User: The target is an AsnC family transcriptional regulator from Micrococcales: MLNSDAIREPHPESKPIRFDEADLVILRELSQDARVPNNILAQRAGLAPSTCLNRVRTLREAGVIRGFHADLDLSSLGLDVAAMISIRVHSQARKKMLELARTLRDLPETLNVFVLGGEYDLLLHVVCGSTADLRKFVEKQLGGNPAFINTQTTLIFEHLQPAAKSRSISH

The starting design is an 84-residue minibinder: SAQARARRLLEKMLRIYKQVLKLVHPDEKEVARELRRAIRSVEKALAKKKVPRSVLVVAVQFDMDGYYKVEPYPLDLGISPADQ

The two are predicted to dock like this:
């Protein structure tokens, strides 16, 4: 080993968060039902209600809980056609990859954008009201953009999501 | 139930196939043929009292220029004999 012991410590500038059992219960419960009353959440976490409230606030402030949102059935809203779009970006435009990704993220049809390290550079998850609308979206937003070499749009017929995304949260 | 989930999936596939068929260029005759074959396969499956375990379907893709590509395959709907 080196006489100058290499330090391999976590960087303290980001407030490191150590989760105790109560924190894990809170995260698991809220990920399944964010509308659970605080007194019930506290009971399940083994905390006084005021302590539970402060723990949730701390988890929010630390960015562990990024927000609370309704999980909507988009088909019920007329958005019945979904697709994954693989995008290959021109090599000269790659220095602007994050700018391109953010522009795509902000389009109304976009559900997710992923910056990839493979054959394609971006993977775009979109939802539209019809296949015709999807085709127009691709033609207008992607086909007219000189930064994109080509795209491949794959229609999604089924999207399965677990009831709680935090099921892997464990002790 | 497994039968109900399979029916909903096939019904959605059918709606989308019919929409895509309207958008296929006249020059894409093989794409149109495969779409019509898949539509008939799904309609036949939906007409049965119980959806069969395997149904011929197609994956659907298109490029930036709007040309379609379809790839037929048998879809296992995951219906066991015990679920019938």
């Amino acid at each position: 080993m080196l006489n100058s012991d290499a330090i391999r410590e976590p960087h303290p500038e980001s407030k490191p968060i150590r989760f105790d059992e109560a924190d894990l219960v809170i995260l698991r419960e809220l990920s399944q039902d964010a509308r659970v009353p605080n007194n019930i959440l506290a009971q399940r976490a083994g905390l006084a209600p005021s302590t539970c409230l402060n723990r949730v606030r701390t988890l929010r402030e630390a960015g562990v809980i990024r927000g609370f949102h309704a999980d909507l059935d988009l088909s019920s809203l007329g958005l019945d056609v979904a697709a994954m779009i693989s995008i290959r970006v021109h090599s000269q435009a790659r220095k602007k990859m994050l700018e391109l990704a953010r522009t795509l993220r902000d389009l109304p049809e976009t559900l997710n954008v992923f910056v990839l390290g493979g054959e394609y550079d971006l993977l775009l998850h979109v939802v539209c009201g019809s296949t015709a609308d999807l085709r127009k979206f691709v033609e207008k937003q992607l086909g007219g953009n000189p930064a994109f070499i080509n795209t491949q749009t794959t229609l999604i017929f089924e999207h399965l999501q677990p009831a709680a995304k935090s099921r892997s949260i464990s002790h | 139930s497994a039968q109900a989930r399979a029916r909903r999936l096939l019904e959605k596939m059918l709606r989308i196939y019919k929409q895509v068929l309207k958008l296929v260029h006249p020059d894409e005759k093989e794409v149109a043929r495969e779409l019509r074959r898949a539509i008939r396969s799904v309609e036949k499956a939906l007409a049965k009292k119980k959806v069969p375990r395997s149904v011929l379907v197609v994956a659907v893709q298109f490029d930036m220029d709007g040309y379609y590509k379809v790839e037929p395959y048998p879809l296992d709907l995951g219906i066991s004999p015990a679920d019938q």

Where do they meet?

Reply: The binder's first strand pairs with the target strand around T153 and L155. Its first helix lies against target F157, D80 and the helix bearing T131 and R135. All structures and effects here come from computation, not experiment.

User: Binder V20 grazes target T131 and L155, while V60 pairs backbones with L155 and rests against L155 and F157. After V20→I + V60→H, how well does it bind?

Reply: Probably far less well, with no reliable pose predicted. A polar histidine may suit that hydrophobic spot poorly, though either edit could be responsible. The starting design remains the baseline.

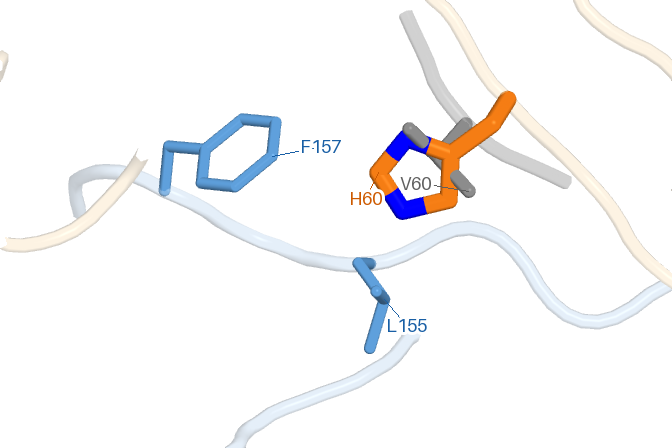
V60→H beside target L155 and F157, with the old side chain gray, the new one orange and the target's residues blue. The close-ups each come from a single predicted structure, whose polar contacts are dashed; the text goes by what most predictions agree on, which may be fewer bonds.

User: Binder D63 brushes target T151 and Q152, and D65 brushes R135. Should D63→P + D65→P bind worse than the baseline?

Reply: Yes, far worse by prediction, again without a credible pose. Proline restricts the backbone and lacks an amide hydrogen, so these edits may distort the pairing strand and adjoining loop.

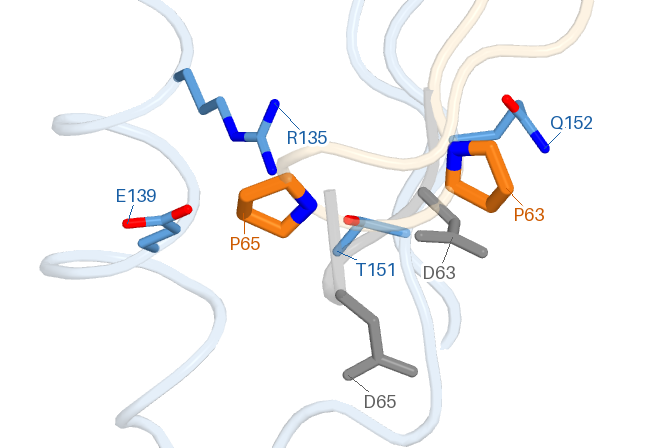
D63→P + D65→P laid onto the baseline's pose, near target R135, E139, T151 and Q152.

User: Binder V20 has those faint contacts, and Y68 just reaches target R135. How does V20→L + Y68→N compare in affinity?

Reply: It is predicted to match the baseline and is not kept. L20 sits against target T131 and N68 hydrogen-bonds to R135, but binder L23 loses its backbone bond to R135. Gains and losses may cancel.

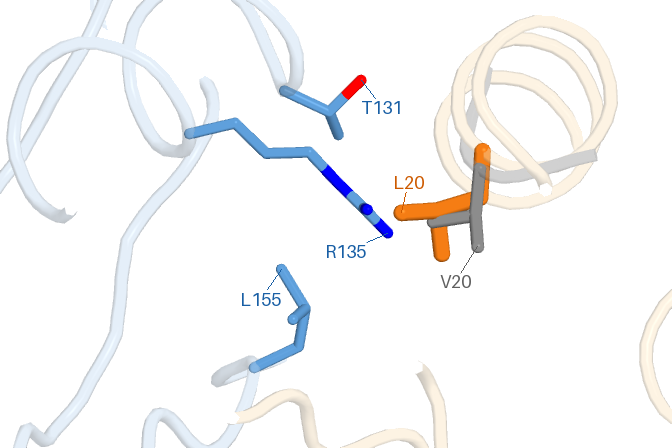
V20→L near target T131, R135 and L155.

User: Binder Y17 leans on target F157, and H25 has no steady contact. Is Y17→F + H25→Y an improvement?

Reply: Yes, a predicted improvement, and the new baseline. F17 still meets F157, while Y25 lies against target R135 and hydrogen-bonds to it, although binder G66 loses its bond there. Shedding a hydroxyl may suit the hydrophobic F157 patch, and tyrosine pairs well with arginine, but neither edit is tested alone.

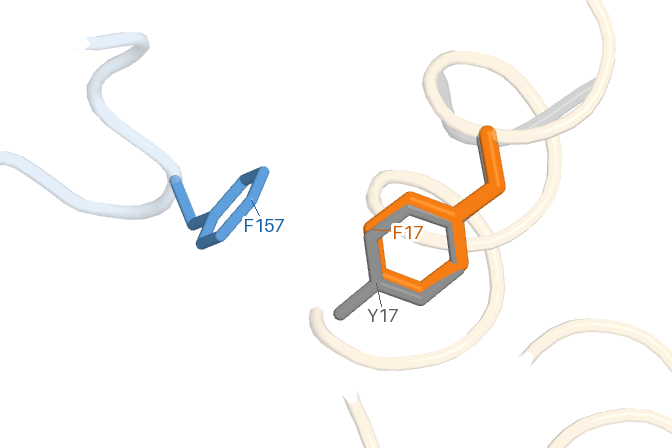
Y17→F beside target F157.

User: Binder L23 touches target T131, A132 and R135, with a backbone bond to R135. A2 and R53 make no lasting contact. Is binding diminished by A2→P + L23→E + R53→Q?

Reply: No, it is predicted to be enhanced, and all three edits are carried forward. E23 forms a salt bridge with R135 and hydrogen-bonds to T131 and the A132 backbone. Elsewhere, binder R5 gains a salt bridge with target E158, G66 regains its bond, and Y68 replaces Y25 in packing against R135. Glutamate's fit to this polar patch is the likeliest cause, since P2 and Q53 stay off the target.

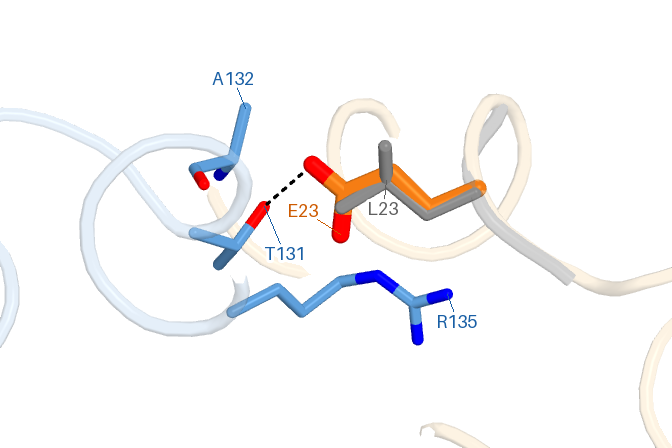
L23→E beside target T131, A132 and R135.

User: Binder V60 pairs with target L155, and M64 nestles against G143, N150 and T151. How well does V60→Y + M64→S bind?

Reply: Probably far less well. Y60 touches L155 but loses the backbone bond, S64 only skims N150 and T151, and binder R5 loses its salt bridge. A bulky ring may upset the strand pairing, and serine seems too short to replace methionine.

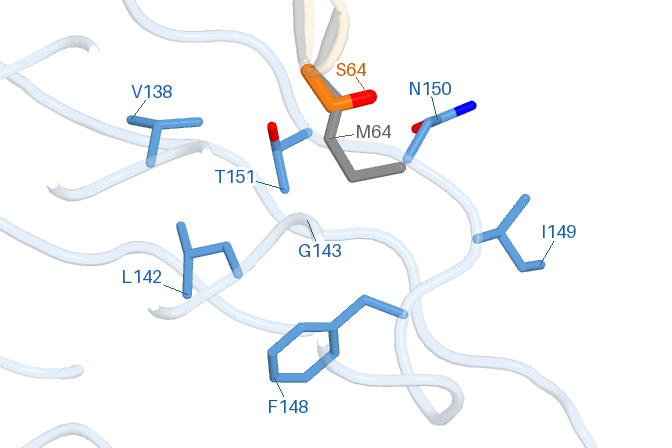
M64→S near target G143, N150 and T151.

User: Neither binder Q3 nor E28 steadily touches the target. Should Q3→V + E28→Q bind worse?

Reply: No, it should bind better, and it becomes the baseline. Neither new residue engages the target, so the contacts leave this predicted gain unexplained.

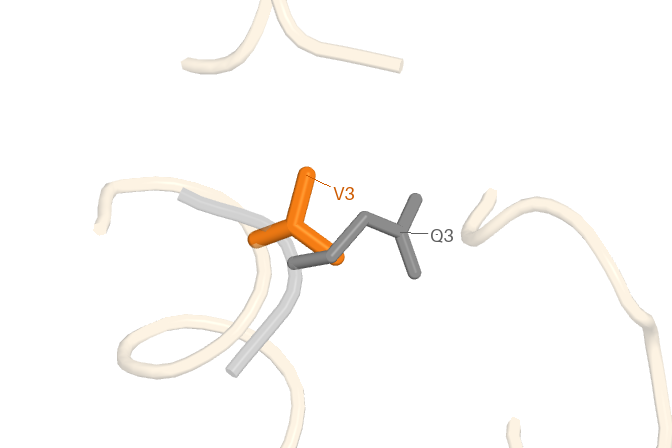
Q3→V, with no target residue close enough to draw.

User: Binder D65 and I79 are loop residues with no stable contact. How does D65→N + I79→V compare?

Reply: Its predicted affinity is about the same, so the baseline stays. Both conservative replacements remain off the interface.

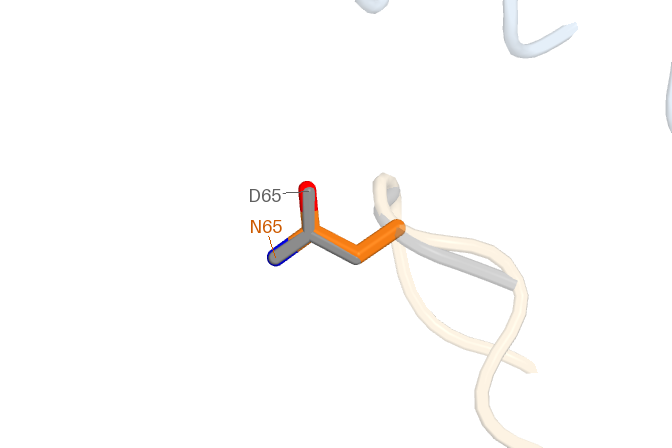
D65→N, with no target residue within drawing range.

User: Binder I16 touches target F157, E23 has its network around R135, and Q61 hydrogen-bonds to Q152 and T154. Is I16→M + E23→D + Q61→F an improvement?

Reply: No, it is a predicted step backward. M16 adds contact with target L155, but D23 loses the salt bridge and the A132 bond, and F61 packs without hydrogen bonding. Those polar losses probably outweigh the extra packing. Aspartate has the same charge as glutamate but apparently too little reach.

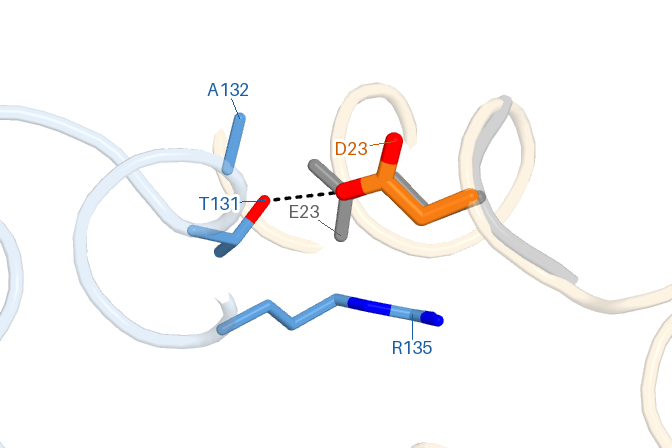
E23→D beside target T131, A132 and R135.

User: Binder R5 forms a salt bridge with target E158, and V58 grazes F157. Is binding diminished by R5→M + V58→Y?

Reply: Yes, greatly, in the prediction. Uncharged M5 leaves E158, as does binder L9, and Y58 still only grazes F157. The lost charge pair may matter, or tyrosine may crowd the binder's strand.

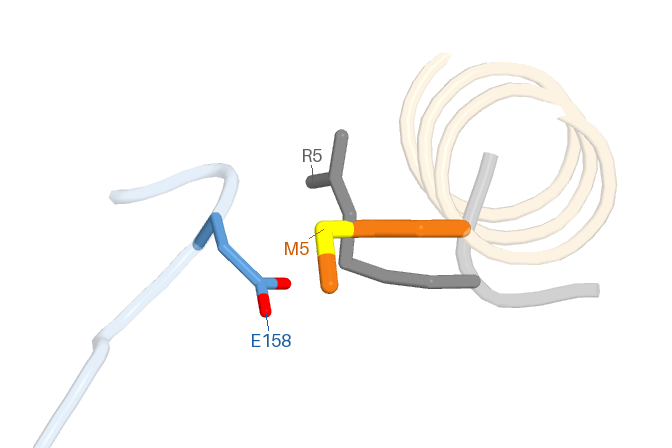
R5→M near target E158.

User: Binder S54, like D65, makes no steady contact. How well does S54→R + D65→N bind?

Reply: Probably about as well as before, and it is not adopted. Neither residue engages the target, so the added charge seems to find no partner.

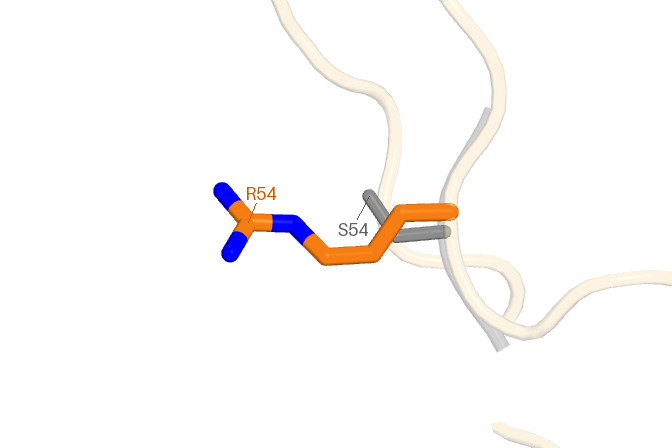
S54→R, with no target residue near enough to show.

User: Binder V58 and D63 lightly touch target F157 and T151, respectively. Should V58→I + D63→I bind worse?

Reply: Yes, far worse, with no dependable pose predicted. Such faint contacts do not explain that. These positions may instead help shape the binder's pairing strand.

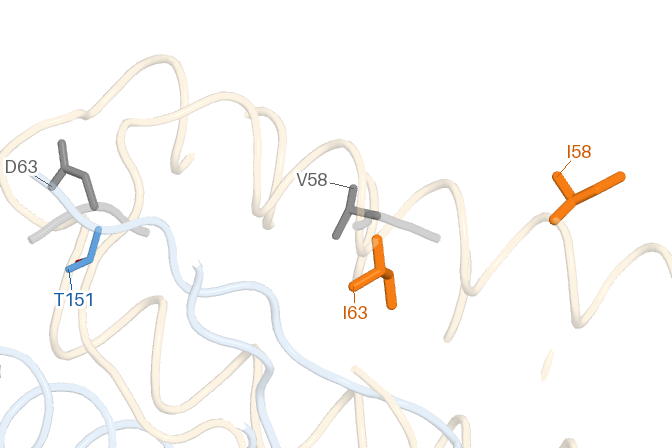
V58→I + D63→I laid onto the baseline's pose, near target T151.

User: Binder E11, R37 and S54 all lack steady contacts. How does E11→R + R37→K + S54→R compare?

Reply: It closely matches the baseline in predicted affinity and is set aside. The extra positive charge stays off the interface, which probably explains the small effect.

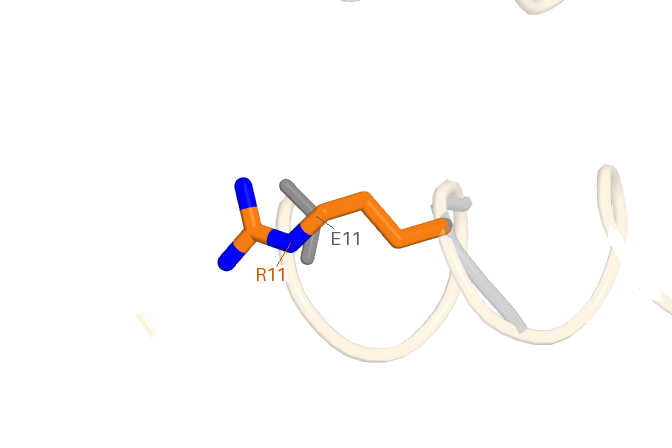
E11→R, with no target residue close enough to draw.

User: Binder E71 and S80 are also off the interface. Is E71→T + S80→T an improvement?

Reply: No, it is predicted to be on par. Neither threonine picks up a contact, and the baseline stands.

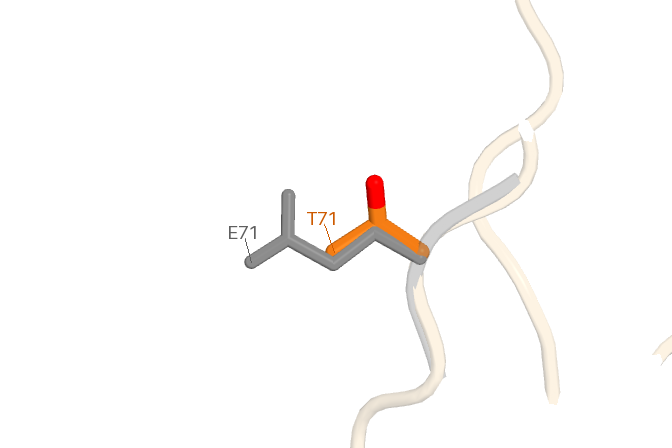
E71→T, with no target residue within drawing range.

User: Binder E23 bridges to target R135. F62 sits among L134, R135, V138 and T153, pairing backbones with T153. Is binding diminished by E23→V + F62→Y?

Reply: Yes, it is predicted to drop sharply. V23 merely touches R135, with every polar bond gone, and binder Y68 leaves R135. Y62 keeps the old contacts, though its hydroxyl may be unwelcome in a largely hydrophobic pocket. Either edit could contribute.

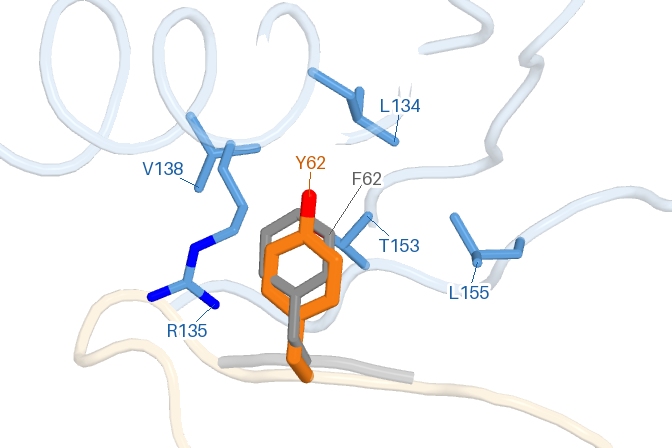
F62→Y among target L134, R135, V138, T153 and L155.

User: Binder Q19 hydrogen-bonds to the side chain and backbone of target T131, and G66 bonds to R135 through its backbone. How well does Q19→D + G66→A bind?

Reply: Probably about as well as before, so it is not kept. D19 scarcely reaches T131, and A66 trades the bond for packing on R135. The lost bonds appear dispensable, unless the new packing compensates.

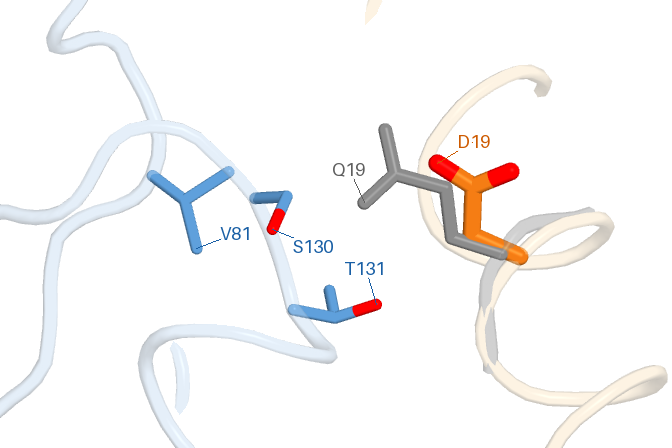
Q19→D near target V81, S130 and T131.

User: Binder M64 lies against target G143, N150 and T151, and Y68 against R135. Should M64→Y + Y68→R bind worse?

Reply: Yes, it is expected to bind far worse. Y64 hydrogen-bonds to the G143 backbone but leaves N150 and T151. R68 abandons R135, perhaps through charge repulsion, and only brushes Q152. A rigid ring may also fit less well than flexible methionine.

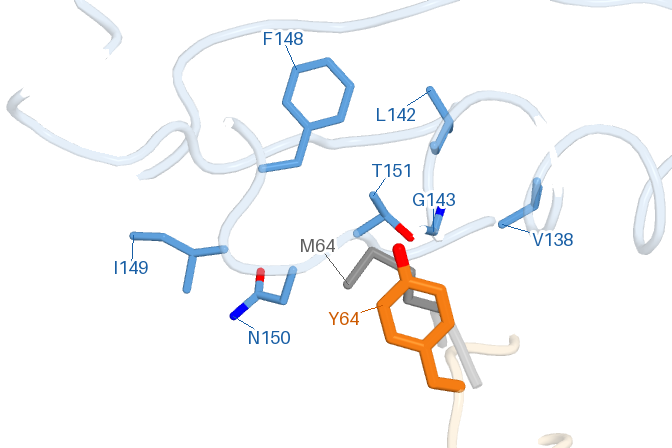
M64→Y near target G143, N150 and T151.

User: Which design comes out best overall?

Reply: The one carrying A2→P + Q3→V + Y17→F + L23→E + H25→Y + E28→Q + R53→Q. It has a confidently modelled interface and is predicted to bind far better than the start: SPVARARRLLEKMLRIFKQVLKEVYPDQKEVARELRRAIRSVEKALAKKKVPQSVLVVAVQFDMDGYYKVEPYPLDLGISPADQ

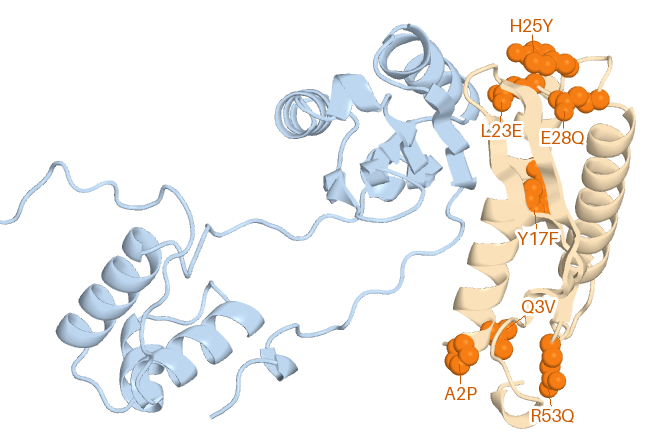
The final complex, with the target pale blue, the binder pale orange and side chains that differ from the start as orange spheres.

User: What does this target want from a binder?

Reply: The predictions favor a strand that pairs with target T153 and L155, with binder V60 compact, Q61 hydrogen-bonding and F62 filling the hydrophobic pocket, followed by flexible M64. On the binder's helix, they favor hydrophobic L9, M13, I16 and F17 around target F157. They also favor complementary charges: binder R5 for target E158, R15 for D80, and the long acidic E23 for R135.

They disfavor shortening position 23, enlarging 58 or 60, replacing D63 or M64, putting prolines near the pairing strand, and placing arginine at 68 beside target R135. Every variant combines edits, so these preferences for single positions remain inferences.